# Nanobody recognition of a bacterial phosphoribosyl-AMP cyclohydrolase

The target was phosphoribosyl-AMP cyclohydrolase, an enzyme of histidine biosynthesis: MNTTLDFDKAGGLVPAVAQDADTGEVLMLAWMNREAFDETVRTGRAVYFSRSRNKLWRKGEESGHFQEVRGVFVDCDADTVLLKVKQIGGAACHEGYKSCFFRQLNEGELKVVAERIFDPKAVYKK

The starting nanobody was: EVQLVESGGGLVQAGGSLRLFCAASGFTFSDYWMAWLRQAPGKRREWVATIAEQGNAQYADSVKDRFTISRDNAKNTVSLQMNSLKPEDTAIYFCARANLLGFIEEVSSYDYWGQGTQVTVSS

Folding the sequences together gives this model.
Amino acid sequence: MNTTLDFDKAGGLVPAVAQDADTGEVLMLAWMNREAFDETVRTGRAVYFSRSRNKLWRKGEESGHFQEVRGVFVDCDADTVLLKVKQIGGAACHEGYKSCFFRQLNEGELKVVAERIFDPKAVYKK
Amino acid sequence: EVQLVESGGGLVQAGGSLRLFCAASGFTFSDYWMAWLRQAPGKRREWVATIAEQGNAQYADSVKDRFTISRDNAKNTVSLQMNSLKPEDTAIYFCARANLLGFIEEVSSYDYWGQGTQVTVSS
Repeated sequence: MNTTLDFDKAGGLVPAVAQDADTGEVLMLAWMNREAFDETVRTGRAVYFSRSRNKLWRKGEESGHFQEVRGVFVDCDADTVLLKVKQIGGAACHEGYKSCFFRQLNEGELKVVAERIFDPKAVYKK
Repeated sequence: EVQLVESGGGLVQAGGSLRLFCAASGFTFSDYWMAWLRQAPGKRREWVATIAEQGNAQYADSVKDRFTISRDNAKNTVSLQMNSLKPEDTAIYFCARANLLGFIEEVSSYDYWGQGTQVTVSS
């Protein structure tokens, strides 16, 4: 499926928000180049671009914790992607939390406000 | 002209199995997500299963682990294997082509439809 995204605006990358398709919870924000976006649509599994590794990041490739795409949305000026996903394994965050946004600013401090779903040392090999 | 033609419907006993087929023509089949939806008597059309271009599939909770959607991009076909059928699965089943600018569970996310094939599950 072809759609127009303005990858040129930010040097070939657009931000991509992943949202739980069932609950509406925002799970993470990452980046896509055109190749990552095209593979996401083609496969139905989220693929991002890792700026730190300068390569495609096929979410869940090592752990089996894929993000199955339930919907692809493009914002009004075509420079941001919203993915509604089913998060296999329950945790989008490599730290083992459902959402990467597991810390709340509370009275000037960051507090963990979520339960860890799995031990990242038992799942990921760096 | 886009055409989707369903086949394989029929009468089956509860607990039985049935396989539906959809033949697609008039578009580049491998470029599109494809789906099955169904409409029971007196009810709204509801999403059953959707399959991405390269074969990764997603299912409504009510059919998960019982139904399998698959596609053959060389033959331009989509199929739905339905196992452990229940009377509640009785419906007209429609093959549909996705317009990927929407949520796959929404009927409005599908721009072309077949005429449907009847599946009846007796108790």

The site comprised the end of a target helix (V41, R42, T43), the following loop (G44, R45) and a strand running from E68 to F73, with M1, A21, D22, K84 and K86 nearby. Numbering is sequential along each chain, and substitutions always belong to the binder. All structures and effects on binding were computed, not measured. Each variant was built on and compared with the incumbent, the best design up to that point.

## Q54D/N56W/N99I

In CDR2, Q54 and N56 hydrogen-bonded to the backbone of target R42 and T43, respectively, while N99 in CDR3 grazed target M1. The variant was predicted to bind far more weakly and could not be placed reliably. Tryptophan may have disrupted the bond at position 56, although no substitution was tested alone.

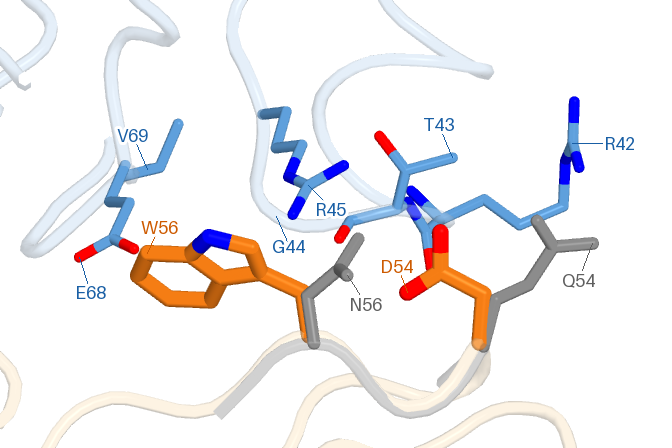
Q54D and N56W overlaid on the earlier pose near target R42, T43 and R45, with old side chains gray, new ones orange and target residues blue. Throughout, dashed lines are the polar contacts of just the one model drawn; the discussion ignores those that don't recur across predictions.

## W33Y/E53F

W33 in CDR1 hydrogen-bonded to the backbone of target V41 and lay against V41, G44 and V69. Binder E53 bonded to the backbone of target M1 and R42. The pair was expected to reduce affinity. No dependable complex emerged, but tyrosine plausibly could not reproduce the indole's shape and donor geometry.

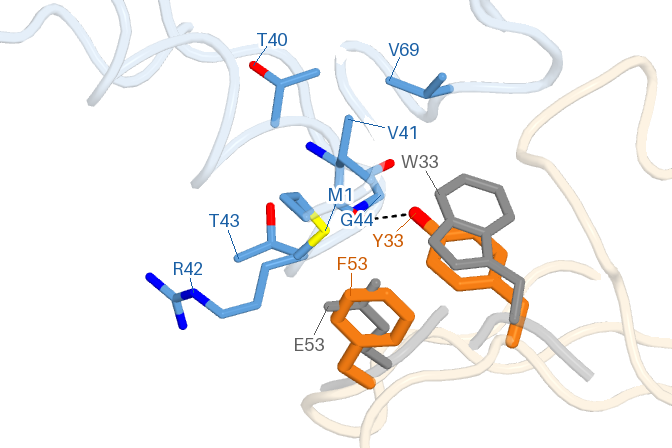
W33Y and E53F beside target M1, V41, R42 and V69.

## Q54L/Q58F/F103I

Q54 touched target R42 and T43, Q58 hydrogen-bonded to target R70 and the V69 backbone, and F103 rested on target A21, R70 and K84. Replacing all three was predicted to be severely damaging. The binding geometry became uncertain; one possible cause was that phenylalanine cannot make glutamine's hydrogen bonds.

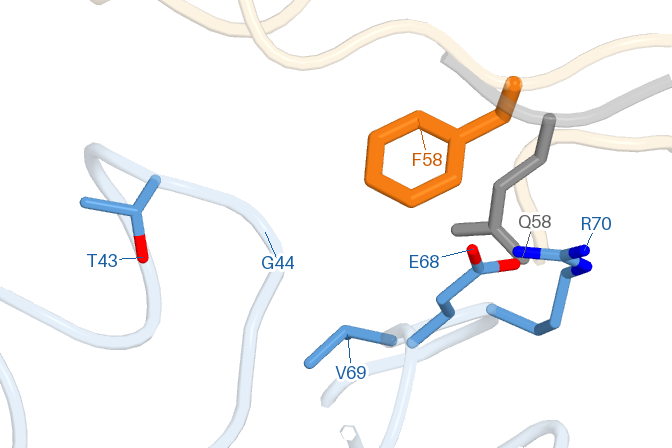
Q58F with target E68, V69 and R70.

## E53M

E53 bonded to the backbone of target M1 and lay against target R42, sharing a main-chain hydrogen bond with it but no salt bridge. This variant was predicted to bind more tightly and became the incumbent. Methionine kept both R42 interactions, while the M1 bond and binder L100's contact with target M1 disappeared. An uncharged side chain probably packed against arginine without the cost of desolvating a carboxylate.

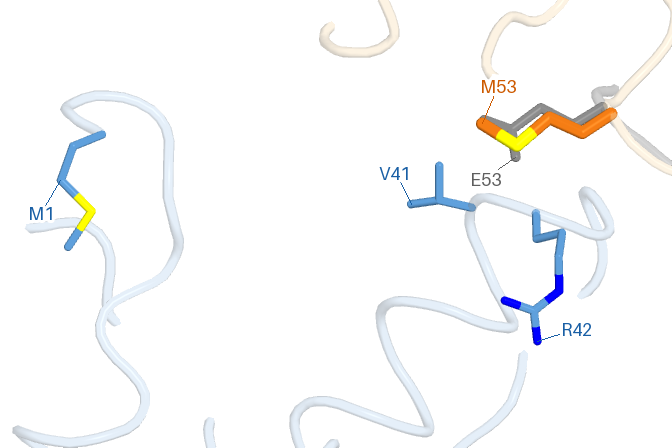
E53M near target M1, V41 and R42.

## W33S/G102L/I104W

W33 spanned target V41, G44 and V69. In CDR3, G102 and I104 made main-chain hydrogen bonds with target V72 and R70, respectively. The combination was expected to reduce affinity sharply, and it gave no trustworthy pose. Serine removed a broad packing surface, and the added bulk in CDR3 may have held the two backbones apart.

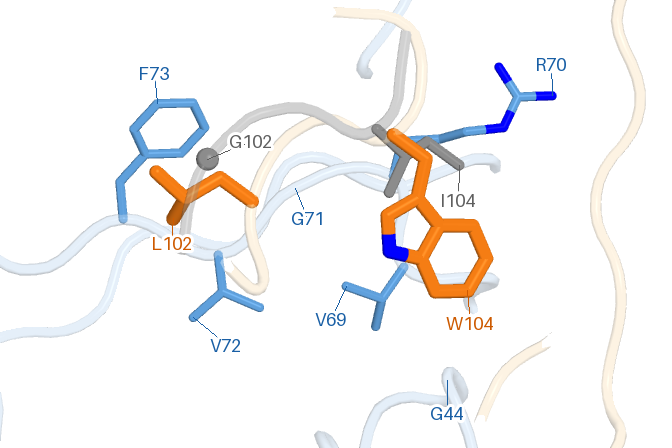
G102L and I104W superimposed on the earlier pose along target V69 to F73.

## W33M/L100V

Both W33 and L100 touched target V41 in the incumbent. Weaker binding was predicted for this variant. The nanobody shifted, with M33 and V100 forming main-chain bonds to target R42 and V41, respectively, while binder M53 left target R42 for T43. The new contacts apparently did not compensate for the arrangement they displaced.

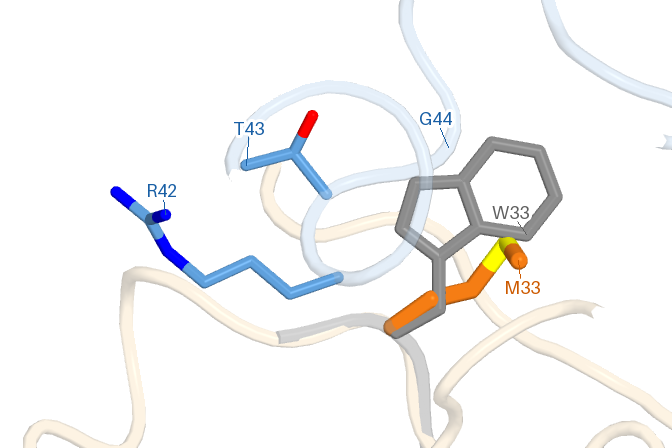
W33M near target R42, T43 and G44, with the old binder laid onto the new pose.

## Q58Y/G102N

Q58 bonded to target V69 and R70, and G102 to target V72 farther along the strand. Together the substitutions were predicted to be highly damaging. With no reliable structure the cause remained open, though both put larger side chains where the binder closely approached the target backbone.

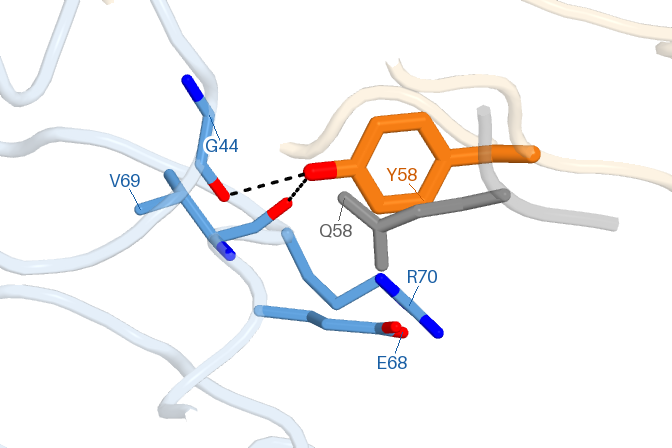
Q58Y beside target E68, V69 and R70.

## F103P

The F103 ring covered target A21, R70 and K84. Proline was predicted to be tolerated, leaving binding about unchanged, and was not carried forward. It touched target F73 instead. Binder G102 lost its bond to target V72, while binder E105 no longer sat near the similarly charged target D22, so losses and gains may have cancelled.

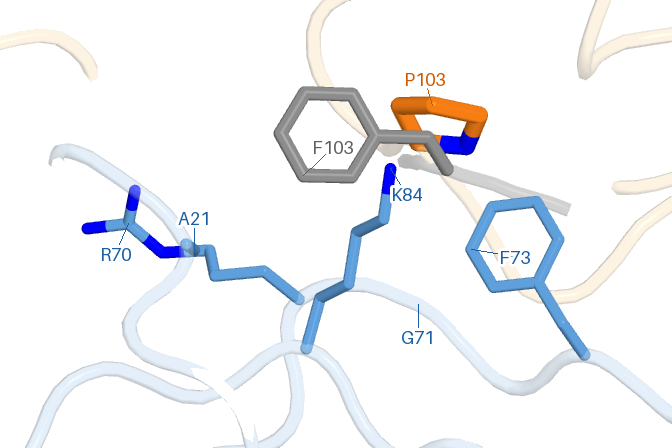
F103P among target A21, R70, F73 and K84.

## Q58L

Q58 leaned on target E68 while hydrogen-bonding to R70 and the V69 backbone. With leucine there, the nanobody was predicted to bind more weakly. L58 contacted target E68 and R70 but made neither bond. This isolated substitution suggested that nonpolar packing could not replace the amide, which can both donate and accept hydrogen bonds.

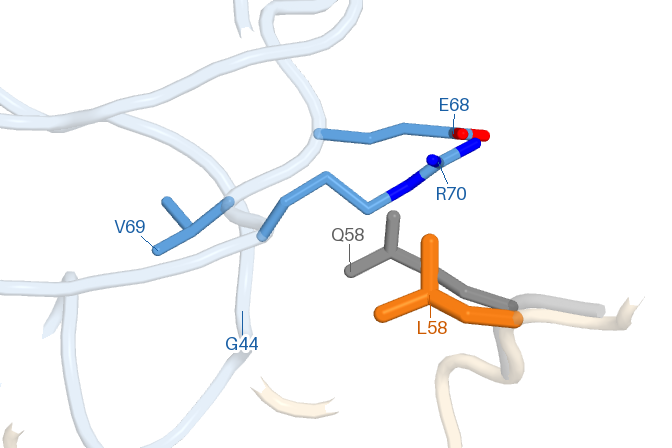
Q58L against target E68, V69 and R70.

## N56E/Q58D/I104D

N56, Q58 and I104 each bonded to the target backbone, at T43, V69 and R70, respectively. A large reduction in affinity was expected, and the variant found no convincing placement. Although target R45 and R70 offered positive charge, the acids may have paid heavily for desolvation or been repelled by target E68.

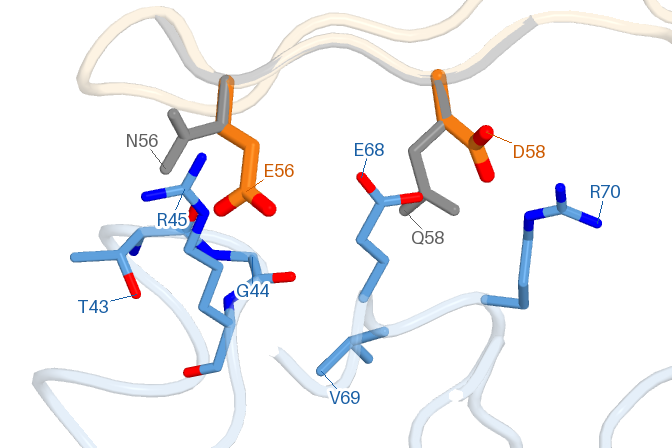
Q58D and N56E overlaid on the earlier pose near target T43, R45, E68 and R70.

## W33R/L101T

W33 lay against target V41, G44 and V69, and L101 against target V72. This variant was predicted to bind much more weakly. Its contacts could not be assigned, but charged and polar replacements probably suited these valine-rich surfaces poorly.

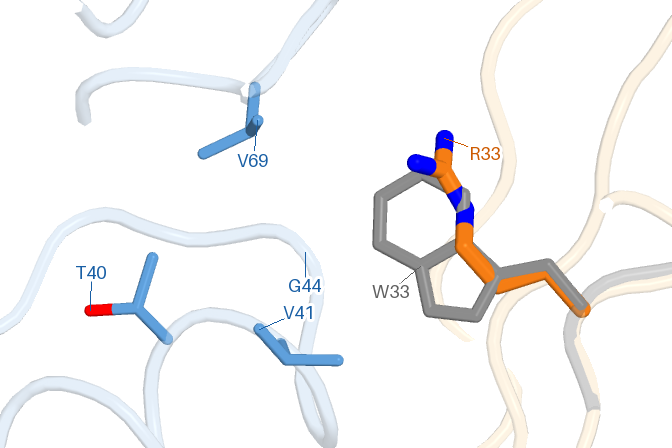
W33R placed on the earlier pose beside target V41, G44 and V69.

## A52T/Q54A

A52 touched target T43, and Q54 met target R42 through packing and a main-chain bond. The pair was expected to enhance affinity and joined E53M in the incumbent. T52 still touched target T43, while A54 kept the R42 interactions and also contacted T43. The glutamine side chain thus seemed unnecessary, although the gain could not be assigned to either substitution.

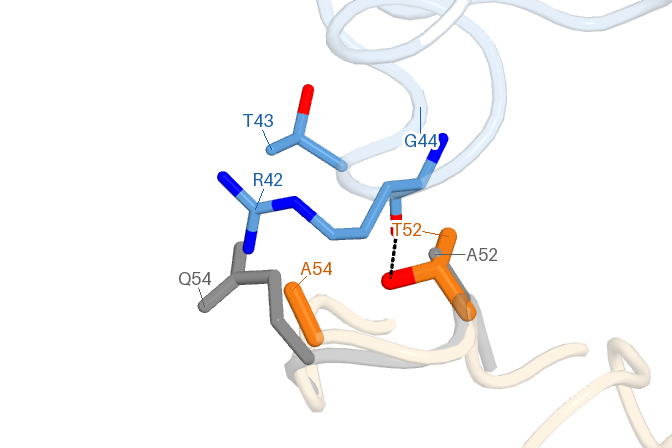
A52T and Q54A next to target R42, T43 and G44.

## T52M/Q58E/F103M

T52 rested on target T43, Q58 bonded to target V69 and R70, and F103 covered target A21, R70 and K84. The set was predicted to be strongly damaging. E58 gained a salt bridge to target R70 but lost the V69 bond and placed negative charge beside target E68. M52 reached target G44, while binder W33 lost its packing on G44 and V69, perhaps through crowding. M103 touched target R70, F73 and K84.

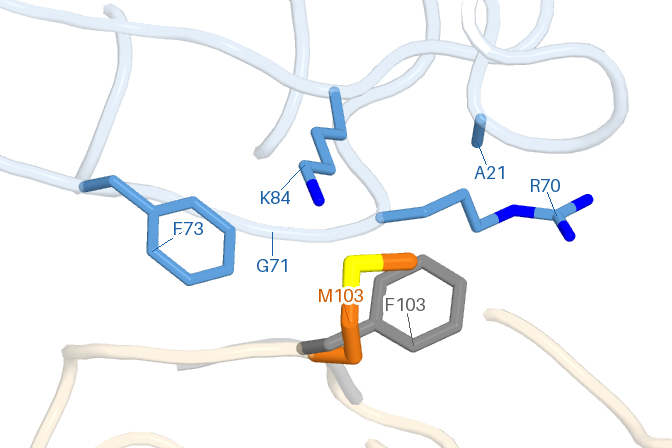
F103M with target A21, R70, F73 and K84.

## T52A/L100N/F103L

In the incumbent, T52 contacted target T43, L100 target M1, and F103 target A21, R70 and K84. These substitutions were predicted to be advantageous, and all were carried forward. The restored A52 still touched target T43, N100 only brushed target M1, and L103 retained target R70 and K84. Binder G102 lost its bond to target V72. The contacts did not explain the improvement.

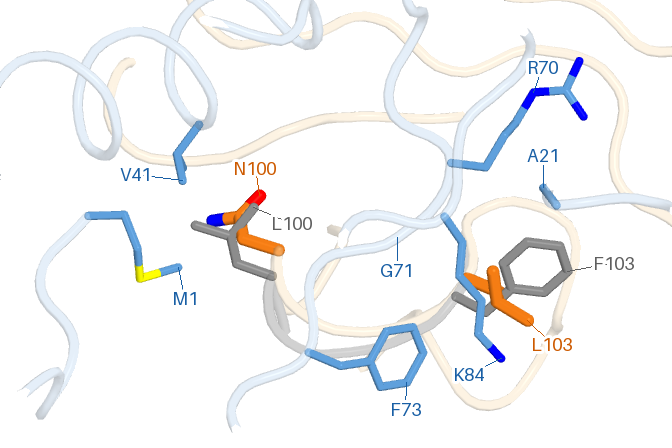
F103L and L100N near target M1, V41, R70 and K84.

## M53A/A54L/Q58K

M53 and A54 both packed against target R42 and bonded to its backbone, while Q58 engaged target E68, V69 and R70. Far weaker binding was predicted, without a credible pose. Lysine may have been repelled by target R70, and the other substitutions may have disturbed the fit around the helix end.

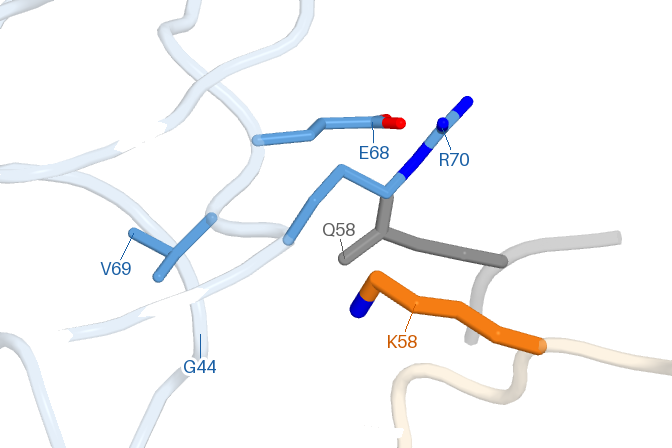
Q58K near target E68, V69 and R70.

## The final design and what the target favored

The best design carried E53M/Q54A/L100N/F103L. It was predicted to bind far more tightly than the start, and its interface was modelled with moderate confidence.

Its sequence was: EVQLVESGGGLVQAGGSLRLFCAASGFTFSDYWMAWLRQAPGKRREWVATIAMAGNAQYADSVKDRFTISRDNAKNTVSLQMNSLKPEDTAIYFCARANNLGLIEEVSSYDYWGQGTQVTVSS

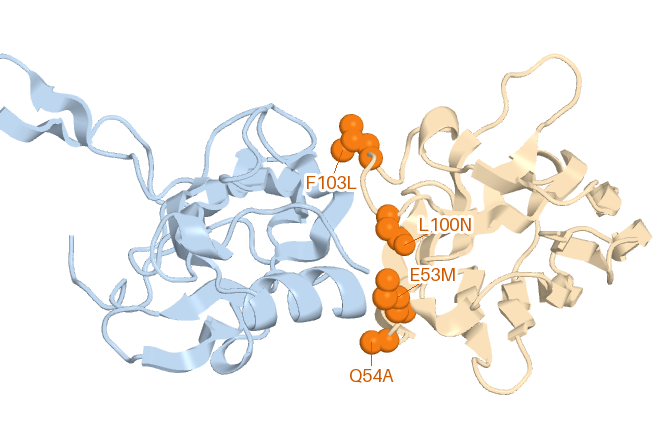
The final complex, with the target pale blue, the binder pale orange and side chains differing from the start as orange spheres.

The predictions favored a binder that satisfied the target's exposed backbone: tryptophan at 33 for target V41, asparagine at 56 for T43, glutamine at 58 for V69, and the I104 main chain for R70. Every variant altering these positions fared worse, although only Q58 was replaced alone. Binder L101 added nonpolar contact with target V72, and E105 a salt bridge with target R70.

Around target R42 and T43, the favored binder residues were alanine or threonine at 52, methionine at 53 and alanine at 54. Position 103 accepted several nonpolar shapes, and position 100 accepted asparagine. The predictions argued against trading the amide at 58 for a hydrophobic or charged group and, less certainly because substitutions came together, against replacing the indole at 33, enlarging 52 or 102, or adding acids merely because arginines lay nearby.